Point mutants of a nanobody against a DUF1971 domain protein

The starting design was a nanobody (VHH) modelled against a DUF1971 domain-containing protein from Alphaproteobacteria.

Target sequence: MRKKLPDNVEKYSESPLFNEQTIPAKLASNHDLKAGVWGKVCVVSGILEYIIPGDPDEVHVIREGEHIISEPEQVHFVRSVGPVEFKVEFYR

Starting design: QVQLQESGGGLVQAGGSLRLSCAASGHTSFIDAMGWFRQAPGKEREFVGAIDWDDGSTSYADSVKDRFTISRDNAKNTVYLEMNNLKPEDTAVYYCAALIGFGLDDFEAGNIFYWGQGTQVTVSS

This is the structural model for those sequences.
């Protein structure tokens, strides 16, 4: 499920470009963003899964050129499906 | 991309003081947490301390509490480590580290987005 960023937030930072071998442990396990911080997970190449844990897990497949919005304080993690390149843009 | 540049390392006698600086530059205009790790020869990289960029709260390793102080200059995107009463055990390469989108609870080596190149601190007896 894609959501839009609120109209009143601005990009203030971004992560390095990650690949399937460089994904930080933090992103690959259950985590949430700081209060007030929105993320835009942008897939540059390959395929990334964005998972909201649950019973069952809510799995979003993000392909090259696509993105997903990560809400503040929503627990999630990412998982690569083969080779991937992606980055996270941070808004507040 | 973002680059972290440490400065201020060097040789100092036991009981002395040093101040390390780390400036963030590049396309990132703001960092959510910054801090320091250190690695002595033959040891794993260990947490020294960190500061939350928003509220200025700090966290320190027990081994450096009361001797080291972390402060920040938001306008310069710079974090400082003031090291006092230095001991030979403090000898290490000190690395600046930065994290975006997360706070001090998550300031662990495996979670760090950006690392500096490191600066050597040597404390002689």
């Amino acid at each position: 499920m894609r959501k839009k960023l609120p109209d009143n937030v601005e990009k203030y930072s971004e992560s390095p470009l990650f690949n399937e071998q460089t994904i930080p442990a933090k992103l690959a396990s259950n985590h949430d963003l700081k209060a007030g911080v929105w993320g835009k997970v942008c897939v540059v190449s390959g395929i990334l899964e964005y998972i909201i844990p649950g019973d069952p897990d809510e799995v979003h497949v993000i392909r090259e050129g696509e993105h997903i919005i990560s809400e503040p304080e929503q627990v999630h993690f990412v998982r690569s499906v083969g080779p991937v390149e992606f980055k996270v843009e941070f808004y507040r | 991309q973002v680059q972290l540049q440490e400065s201020g390392g060097g040789l100092v006698q036991a009981g002395g003081s040093l101040r390390l600086s780390c400036a963030a530059s590049g396309h990132t205009s703001f960092i959510d947490a910054m801090g320091w790790f250190r690695q002595a020869p033959g040891k794993e990289r260990e947490f020294v301390g960190a500061i939350d960029w928003d509220d200025g709260s700090t966290s320190y390793a027990d081994s450096v509490k009361d001797r080291f102080t972390i402060s920040r200059d938001n306008a310069k995107n710079t974090v400082y480590l003031e090291m006092n009463n230095l001991k030979p055990e403090d000898t290490a390469v000190y690395y600046c580290a930065a994290l975006i989108g997360f706070g001090l609870d998550d300031f662990e080596a495996g979670n760090i987005f950006y690392w500096g190149q490191g600066t050597q601190v040597t404390v002689s007896s």

Residues are numbered sequentially along each chain, without an antibody scheme. The nanobody used all three CDR loops. CDR1 lay against the target strand bearing Tyr12 and Ser13, and CDR2 faced target Lys34 and Arg92. CDR3 reached from that strand across target Pro16 and Phe90 to the helix bearing Lys26 and Leu27.

Every structure and effect on binding reported here was computed, not measured. Each mutant was built on the best design so far, called the reference, and compared with it.

1. For mutant Ala109Arg, predicted target affinity was much lower than for the reference. Binder Ala109, in CDR3, had made no steady contact, and the mutant could not be placed confidently on the target. The contacts did not explain the loss, though a long, charged side chain may have disturbed the loop. Alanine was kept.

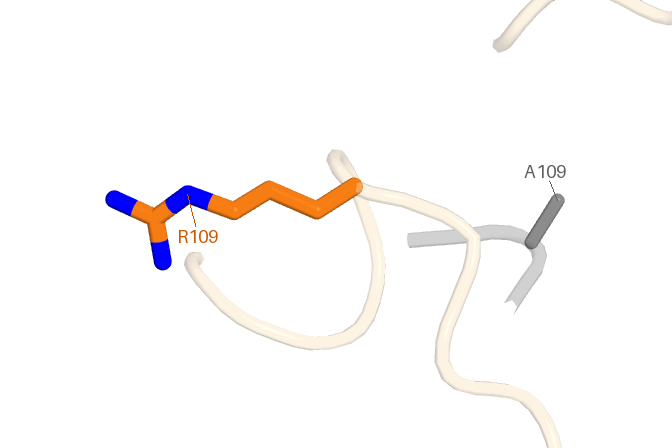
Ala109Arg on the reference pose, with the old side chain gray and the new one orange; target residues, blue in these close-ups, are too distant to appear. In every panel, a dashed line is a polar contact in that particular model; only those that persist from model to model count as bonds in the text.

2. Judged against the reference, Phe30Ile greatly diminished predicted binding. In CDR1, Phe30 had rested against target Tyr12 and hydrogen-bonded through its backbone to target Ser13. The mutant had no reliable pose. Isoleucine is also hydrophobic, so the flat ring probably mattered more than greasiness alone. Phenylalanine stayed.

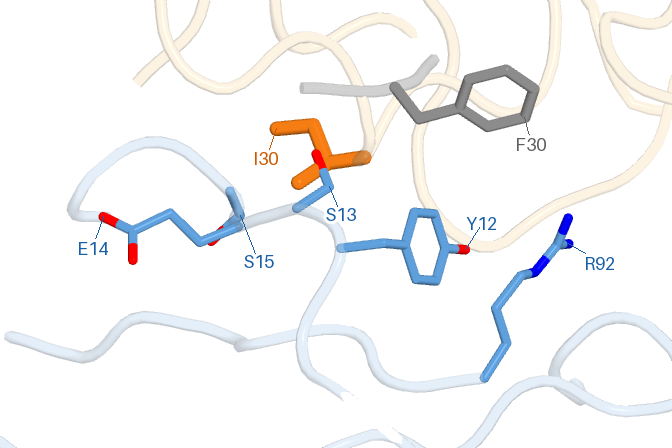
Phe30Ile on the reference pose, with target Tyr12, Ser13 and Arg92.

3. When Phe113Asn was introduced, binding was predicted to weaken sharply. The CDR3 phenylalanine had filled a largely nonpolar patch formed by target Ser15, Pro16, Phe18, Pro24 and Phe90. Small, polar asparagine was presumably a poor match for those rings, and no dependable complex emerged. The mutation was dropped.

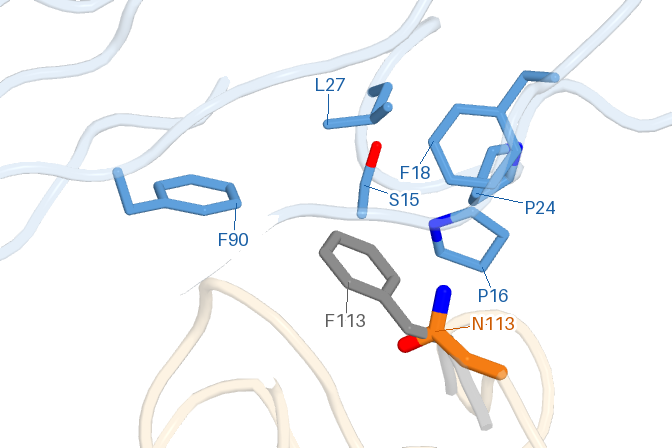
Phe113Asn, with target Pro16, Phe18, Pro24 and Phe90.

4. Mutant Tyr114Thr had far lower predicted affinity than the reference. Tyr114, at the end of CDR3, had lain over target Ser15 and Pro16 and hydrogen-bonded to the backbone of target Glu14. The mutant's placement was uncertain. Threonine retains a hydroxyl but probably lacked the reach and ring surface for either job, and it was not kept.

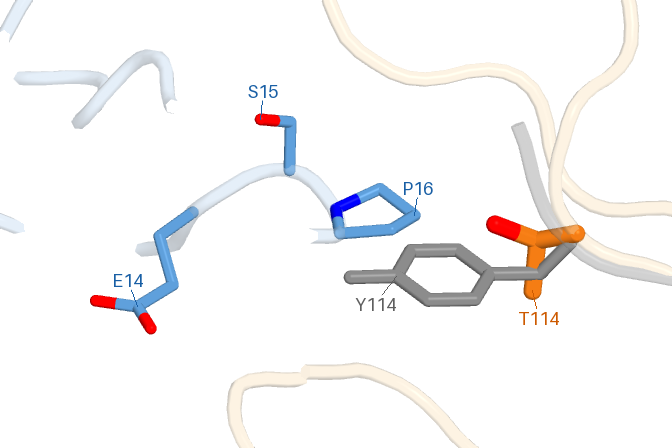
Tyr114Thr on the reference pose, with target Glu14, Ser15 and Pro16.

5. Relative to the reference, Gly110Leu conferred much weaker predicted binding. Gly110 in CDR3 had formed a backbone-to-backbone hydrogen bond with target Ala25, and the mutant gave no trustworthy pose. Glycine can adopt backbone angles that strain other residues, which this stretch of loop may have required. Glycine remained.

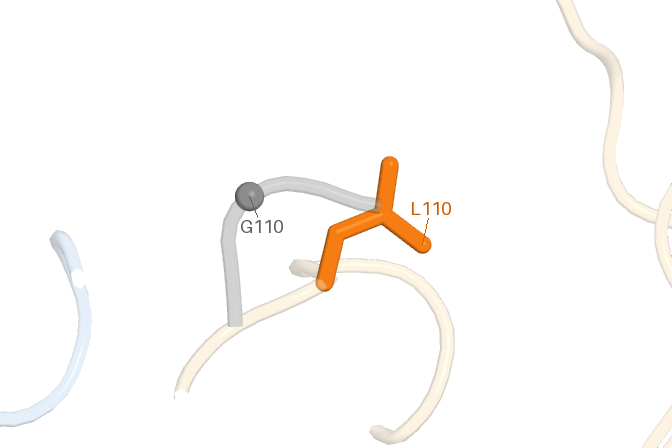
Gly110Leu on the reference pose, with no target residue near enough to draw.

6. With Asp32Trp in the binder, binding was expected to fall steeply. This CDR1 aspartate had touched and hydrogen-bonded to target Tyr12 and formed a salt bridge with target Arg92. Tryptophan removed the charge and added considerable bulk, either of which could explain why no convincing pose was found. It was discarded.

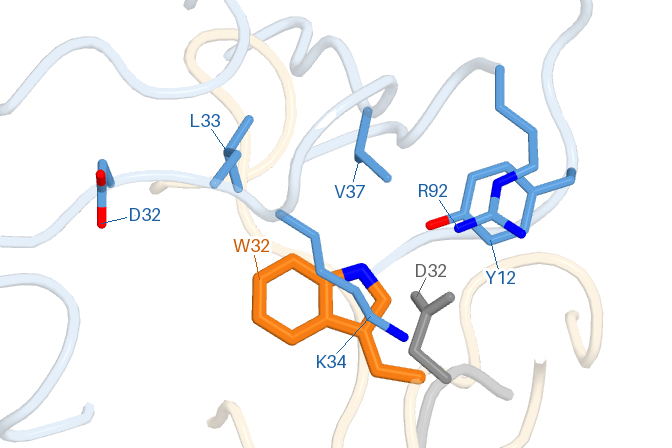
Asp32Trp on the reference pose, with target Tyr12, Lys34 and Arg92.

7. For mutant Asp54Gly, predicted affinity was lower than for the reference. Asp54 in CDR2 had formed salt bridges with target Lys34 and Arg92. The mutant's binding mode was unresolved, but glycine has no side chain to offer these basic residues, so lost charge pairing was the likely cause. Aspartate was retained.

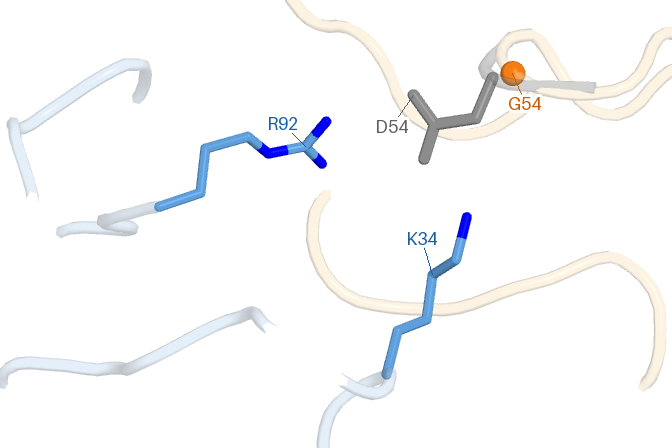
Asp54Gly, with target Lys34 and Arg92.

8. Judged against the reference, Phe113Leu greatly reduced predicted binding. Leucine preserved the hydrophobic character of this CDR3 position, yet no confident complex was obtained. The patch around target Pro16, Phe18, Pro24 and Phe90 seemed to favor a broad aromatic face over a branched aliphatic group. The reference stood.

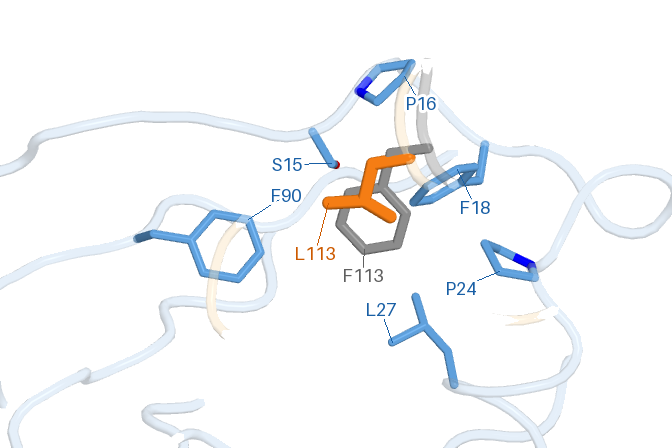
Phe113Leu, with target Pro16, Phe18, Pro24 and Phe90.

9. When Ser29Met was introduced, binding was predicted to stay about the same. Ser29 in CDR1 had only grazed target Tyr12, and methionine did likewise. The position apparently had room for a longer side chain, but the added nonpolar surface found no real partner. The mutation was not carried forward.

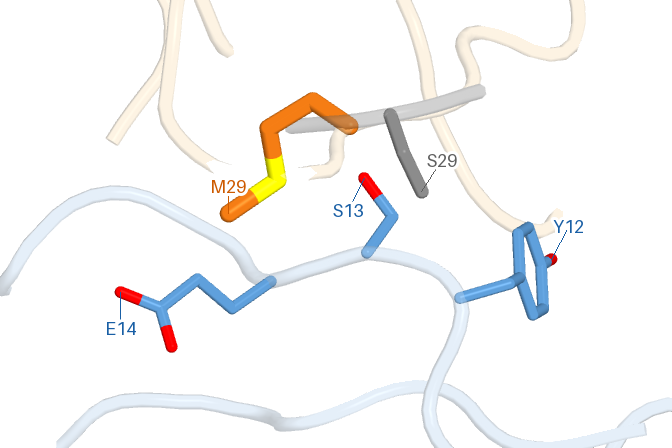
Ser29Met, with target Tyr12, Ser13 and Glu14.

10. Mutant Gly101Leu had lower predicted affinity than the reference. Gly101 in CDR3 had made a backbone-to-backbone hydrogen bond with target Lys34. Leucine instead packed against target Leu33 and Phe90, and binder Phe30 gained contact with target Ser13. However, binder Asp32 lost its bonds to target Tyr12 and Arg92, and binder Asp52 lost its salt bridge to Lys34. The new packing apparently did not repay the polar losses, and glycine stayed.

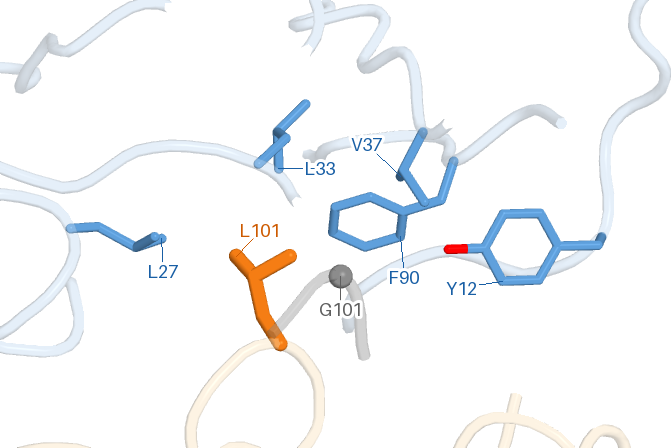
Gly101Leu, with target Tyr12, Leu33 and Phe90.

11. Relative to the reference, Gly101Lys diminished predicted binding. The pose shifted, and Lys101 gave up the bond to target Lys34, lying against target Tyr12 with a backbone hydrogen bond to Ser13. Binder Gln1 picked up contacts from target Glu14 to Pro16, but binder Asp32 and Asp52 lost the same bonds as with leucine. This suggested that side-chain bulk here, charged or not, disrupted the polar network. Lysine was rejected.

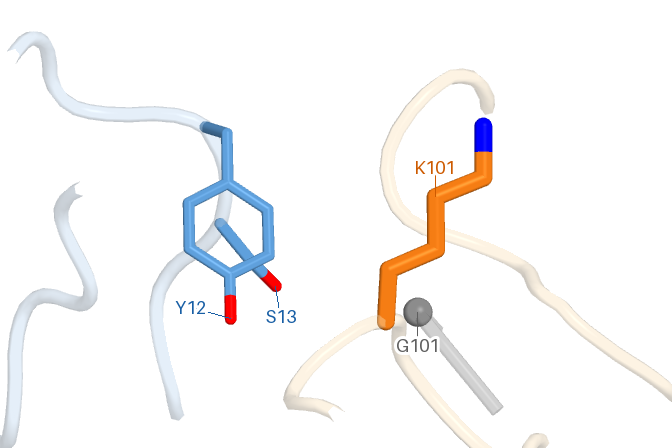
Gly101Lys, with the earlier binder laid onto the new pose beside target Tyr12 and Ser13.

12. With Phe113Tyr in the binder, binding was expected to weaken greatly. The mutation added only a hydroxyl to the ring that had sat among target Pro16, Phe18, Pro24 and Phe90, yet the pose became unreliable. The patch may have had neither room nor a partner for a buried polar group. Phenylalanine was kept.

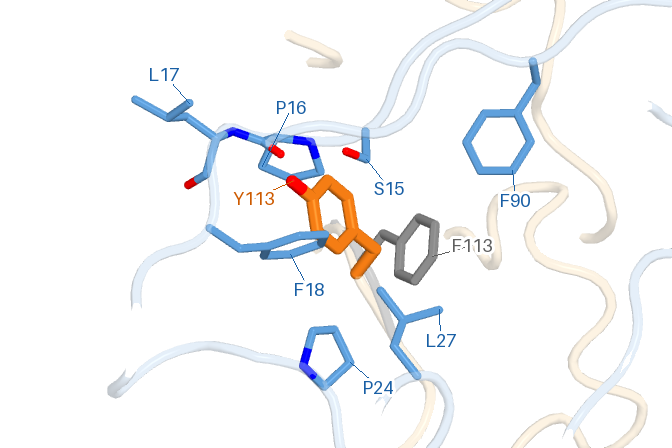
Phe113Tyr on the reference pose, with target Pro16, Phe18, Pro24 and Phe90.

13. For mutant Asp32Glu, predicted affinity was far below that of the reference. Glutamate kept the negative charge, but the mutant could not be positioned with confidence. Taken with the tryptophan result, this implied that engaging both target Tyr12 and Arg92 required a short side chain, and that charge alone was insufficient. Aspartate remained.

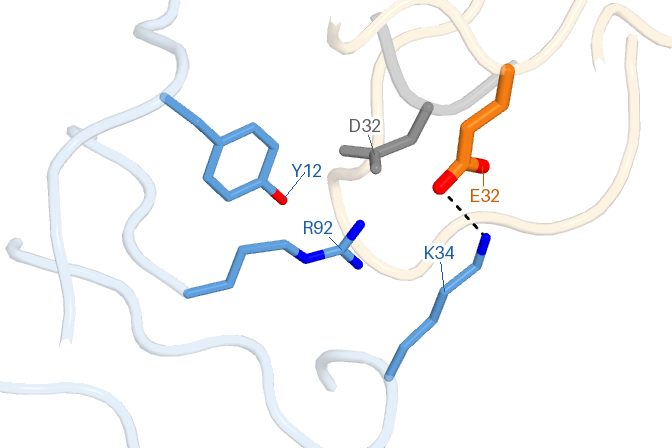
Asp32Glu, with target Tyr12, Lys34 and Arg92.

14. Judged against the reference, Ser29Lys greatly improved predicted binding. Where serine had merely brushed target Tyr12, lysine packed against it and formed a backbone-to-backbone hydrogen bond with it. Binder Thr28 also gained a hydrogen bond to target Ser13. Since the similarly long methionine had changed little, the positive charge, near target Glu10, may have helped draw CDR1 against the strand. This mutant became the reference.

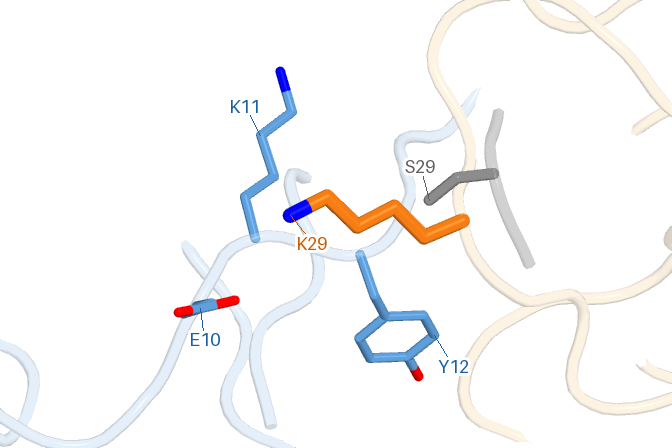
Ser29Lys, with target Glu10, Lys11 and Tyr12.

15. When Ile31Thr was added, binding was predicted to improve. Neither residue at this CDR1 position held a steady contact with the target, although binder Gln1 gained a backbone hydrogen bond to target Glu14. The effect was probably indirect, and the contacts did not establish its cause. Ser29Lys/Ile31Thr became the reference.

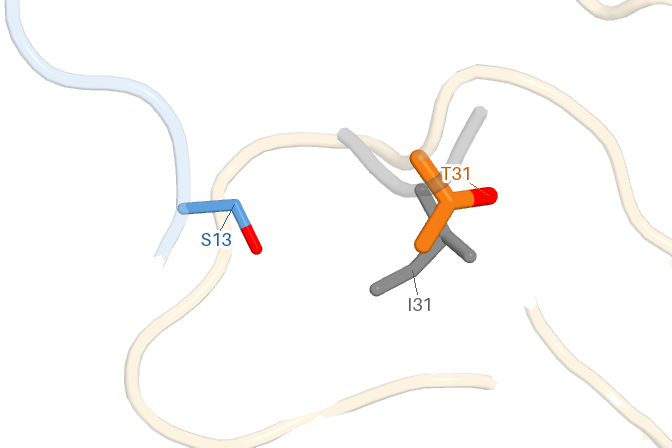
Ile31Thr, with target Ser13.

16. Mutant Ile100Gly had much lower predicted affinity than the reference. Ile100 in CDR3 had packed against target Ser13 and Phe90, which glycine scarcely reached. Binder Thr28 also lost its hydrogen bond to Ser13. Removing the side chain probably left a gap and loosened the neighboring CDR1. Isoleucine stayed.

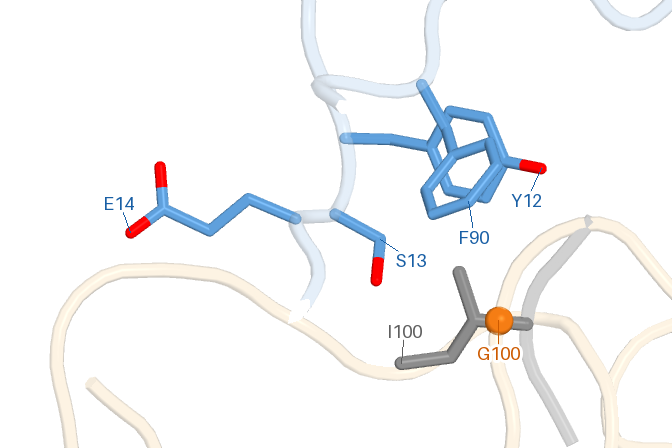
Ile100Gly, with target Tyr12, Ser13 and Phe90.

17. Relative to the reference, Phe113Ala weakened predicted binding. Phenylalanine had contacted target Ser15, Pro16, Phe18, Pro24, Leu27 and Phe90, whereas alanine made only a glancing contact with Pro16. The vacated patch likely explained the loss. The drop was milder than for the other replacements here, but those had been compared with a different reference. Alanine was not adopted.

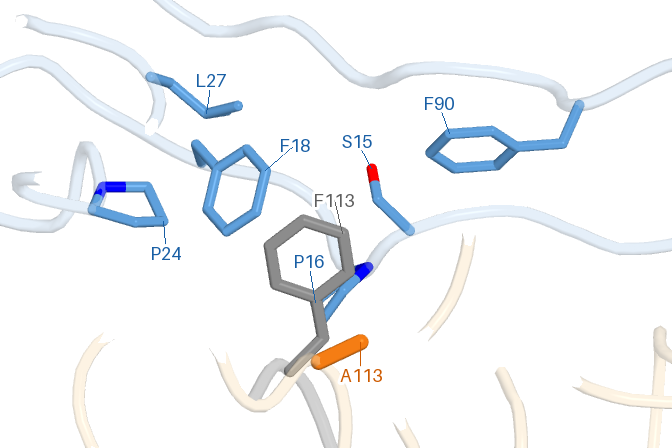
Phe113Ala, with target Pro16, Phe18, Pro24, Leu27 and Phe90.

The best design overall was Ser29Lys/Ile31Thr, predicted to bind far better than the start. Its interface was modelled with confidence and included a salt bridge between binder Lys29 and target Glu10.

Final design: QVQLQESGGGLVQAGGSLRLSCAASGHTKFTDAMGWFRQAPGKEREFVGAIDWDDGSTSYADSVKDRFTISRDNAKNTVYLEMNNLKPEDTAVYYCAALIGFGLDDFEAGNIFYWGQGTQVTVSS

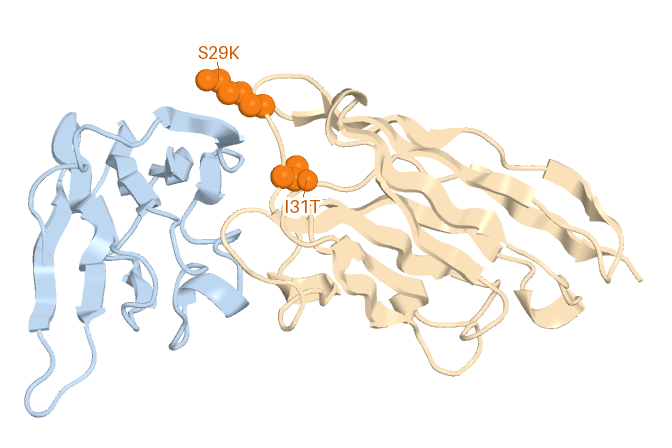
The final complex, with the target pale blue, the binder pale orange and the mutated side chains as orange spheres.

For this target, the predictions favored a binder combining closely fitted nonpolar packing with complementary charges. In CDR3, they favored phenylalanine at 113 for the patch around target Phe18 and Phe90, tyrosine at 114 over target Pro16, and the bulk of isoleucine at 100. In CDR1, they favored Phe30 and Lys29 along target Tyr12, with threonine at 31 helping for unclear reasons. Target Lys34 and Arg92 were best met by binder aspartates at 32 and 54. Binder Asp52, Phe102 and Asp106 also held contacts in both the starting and final models, but were never varied.

The predictions argued against adding bulk at binder Gly101, Ala109 or Gly110, and against removing the side chains of Asp54 or Ile100. Even conservative swaps at Phe30, Asp32 and Phe113 were best avoided. The computed gains came instead from CDR1 positions that had made little or no contact at the start.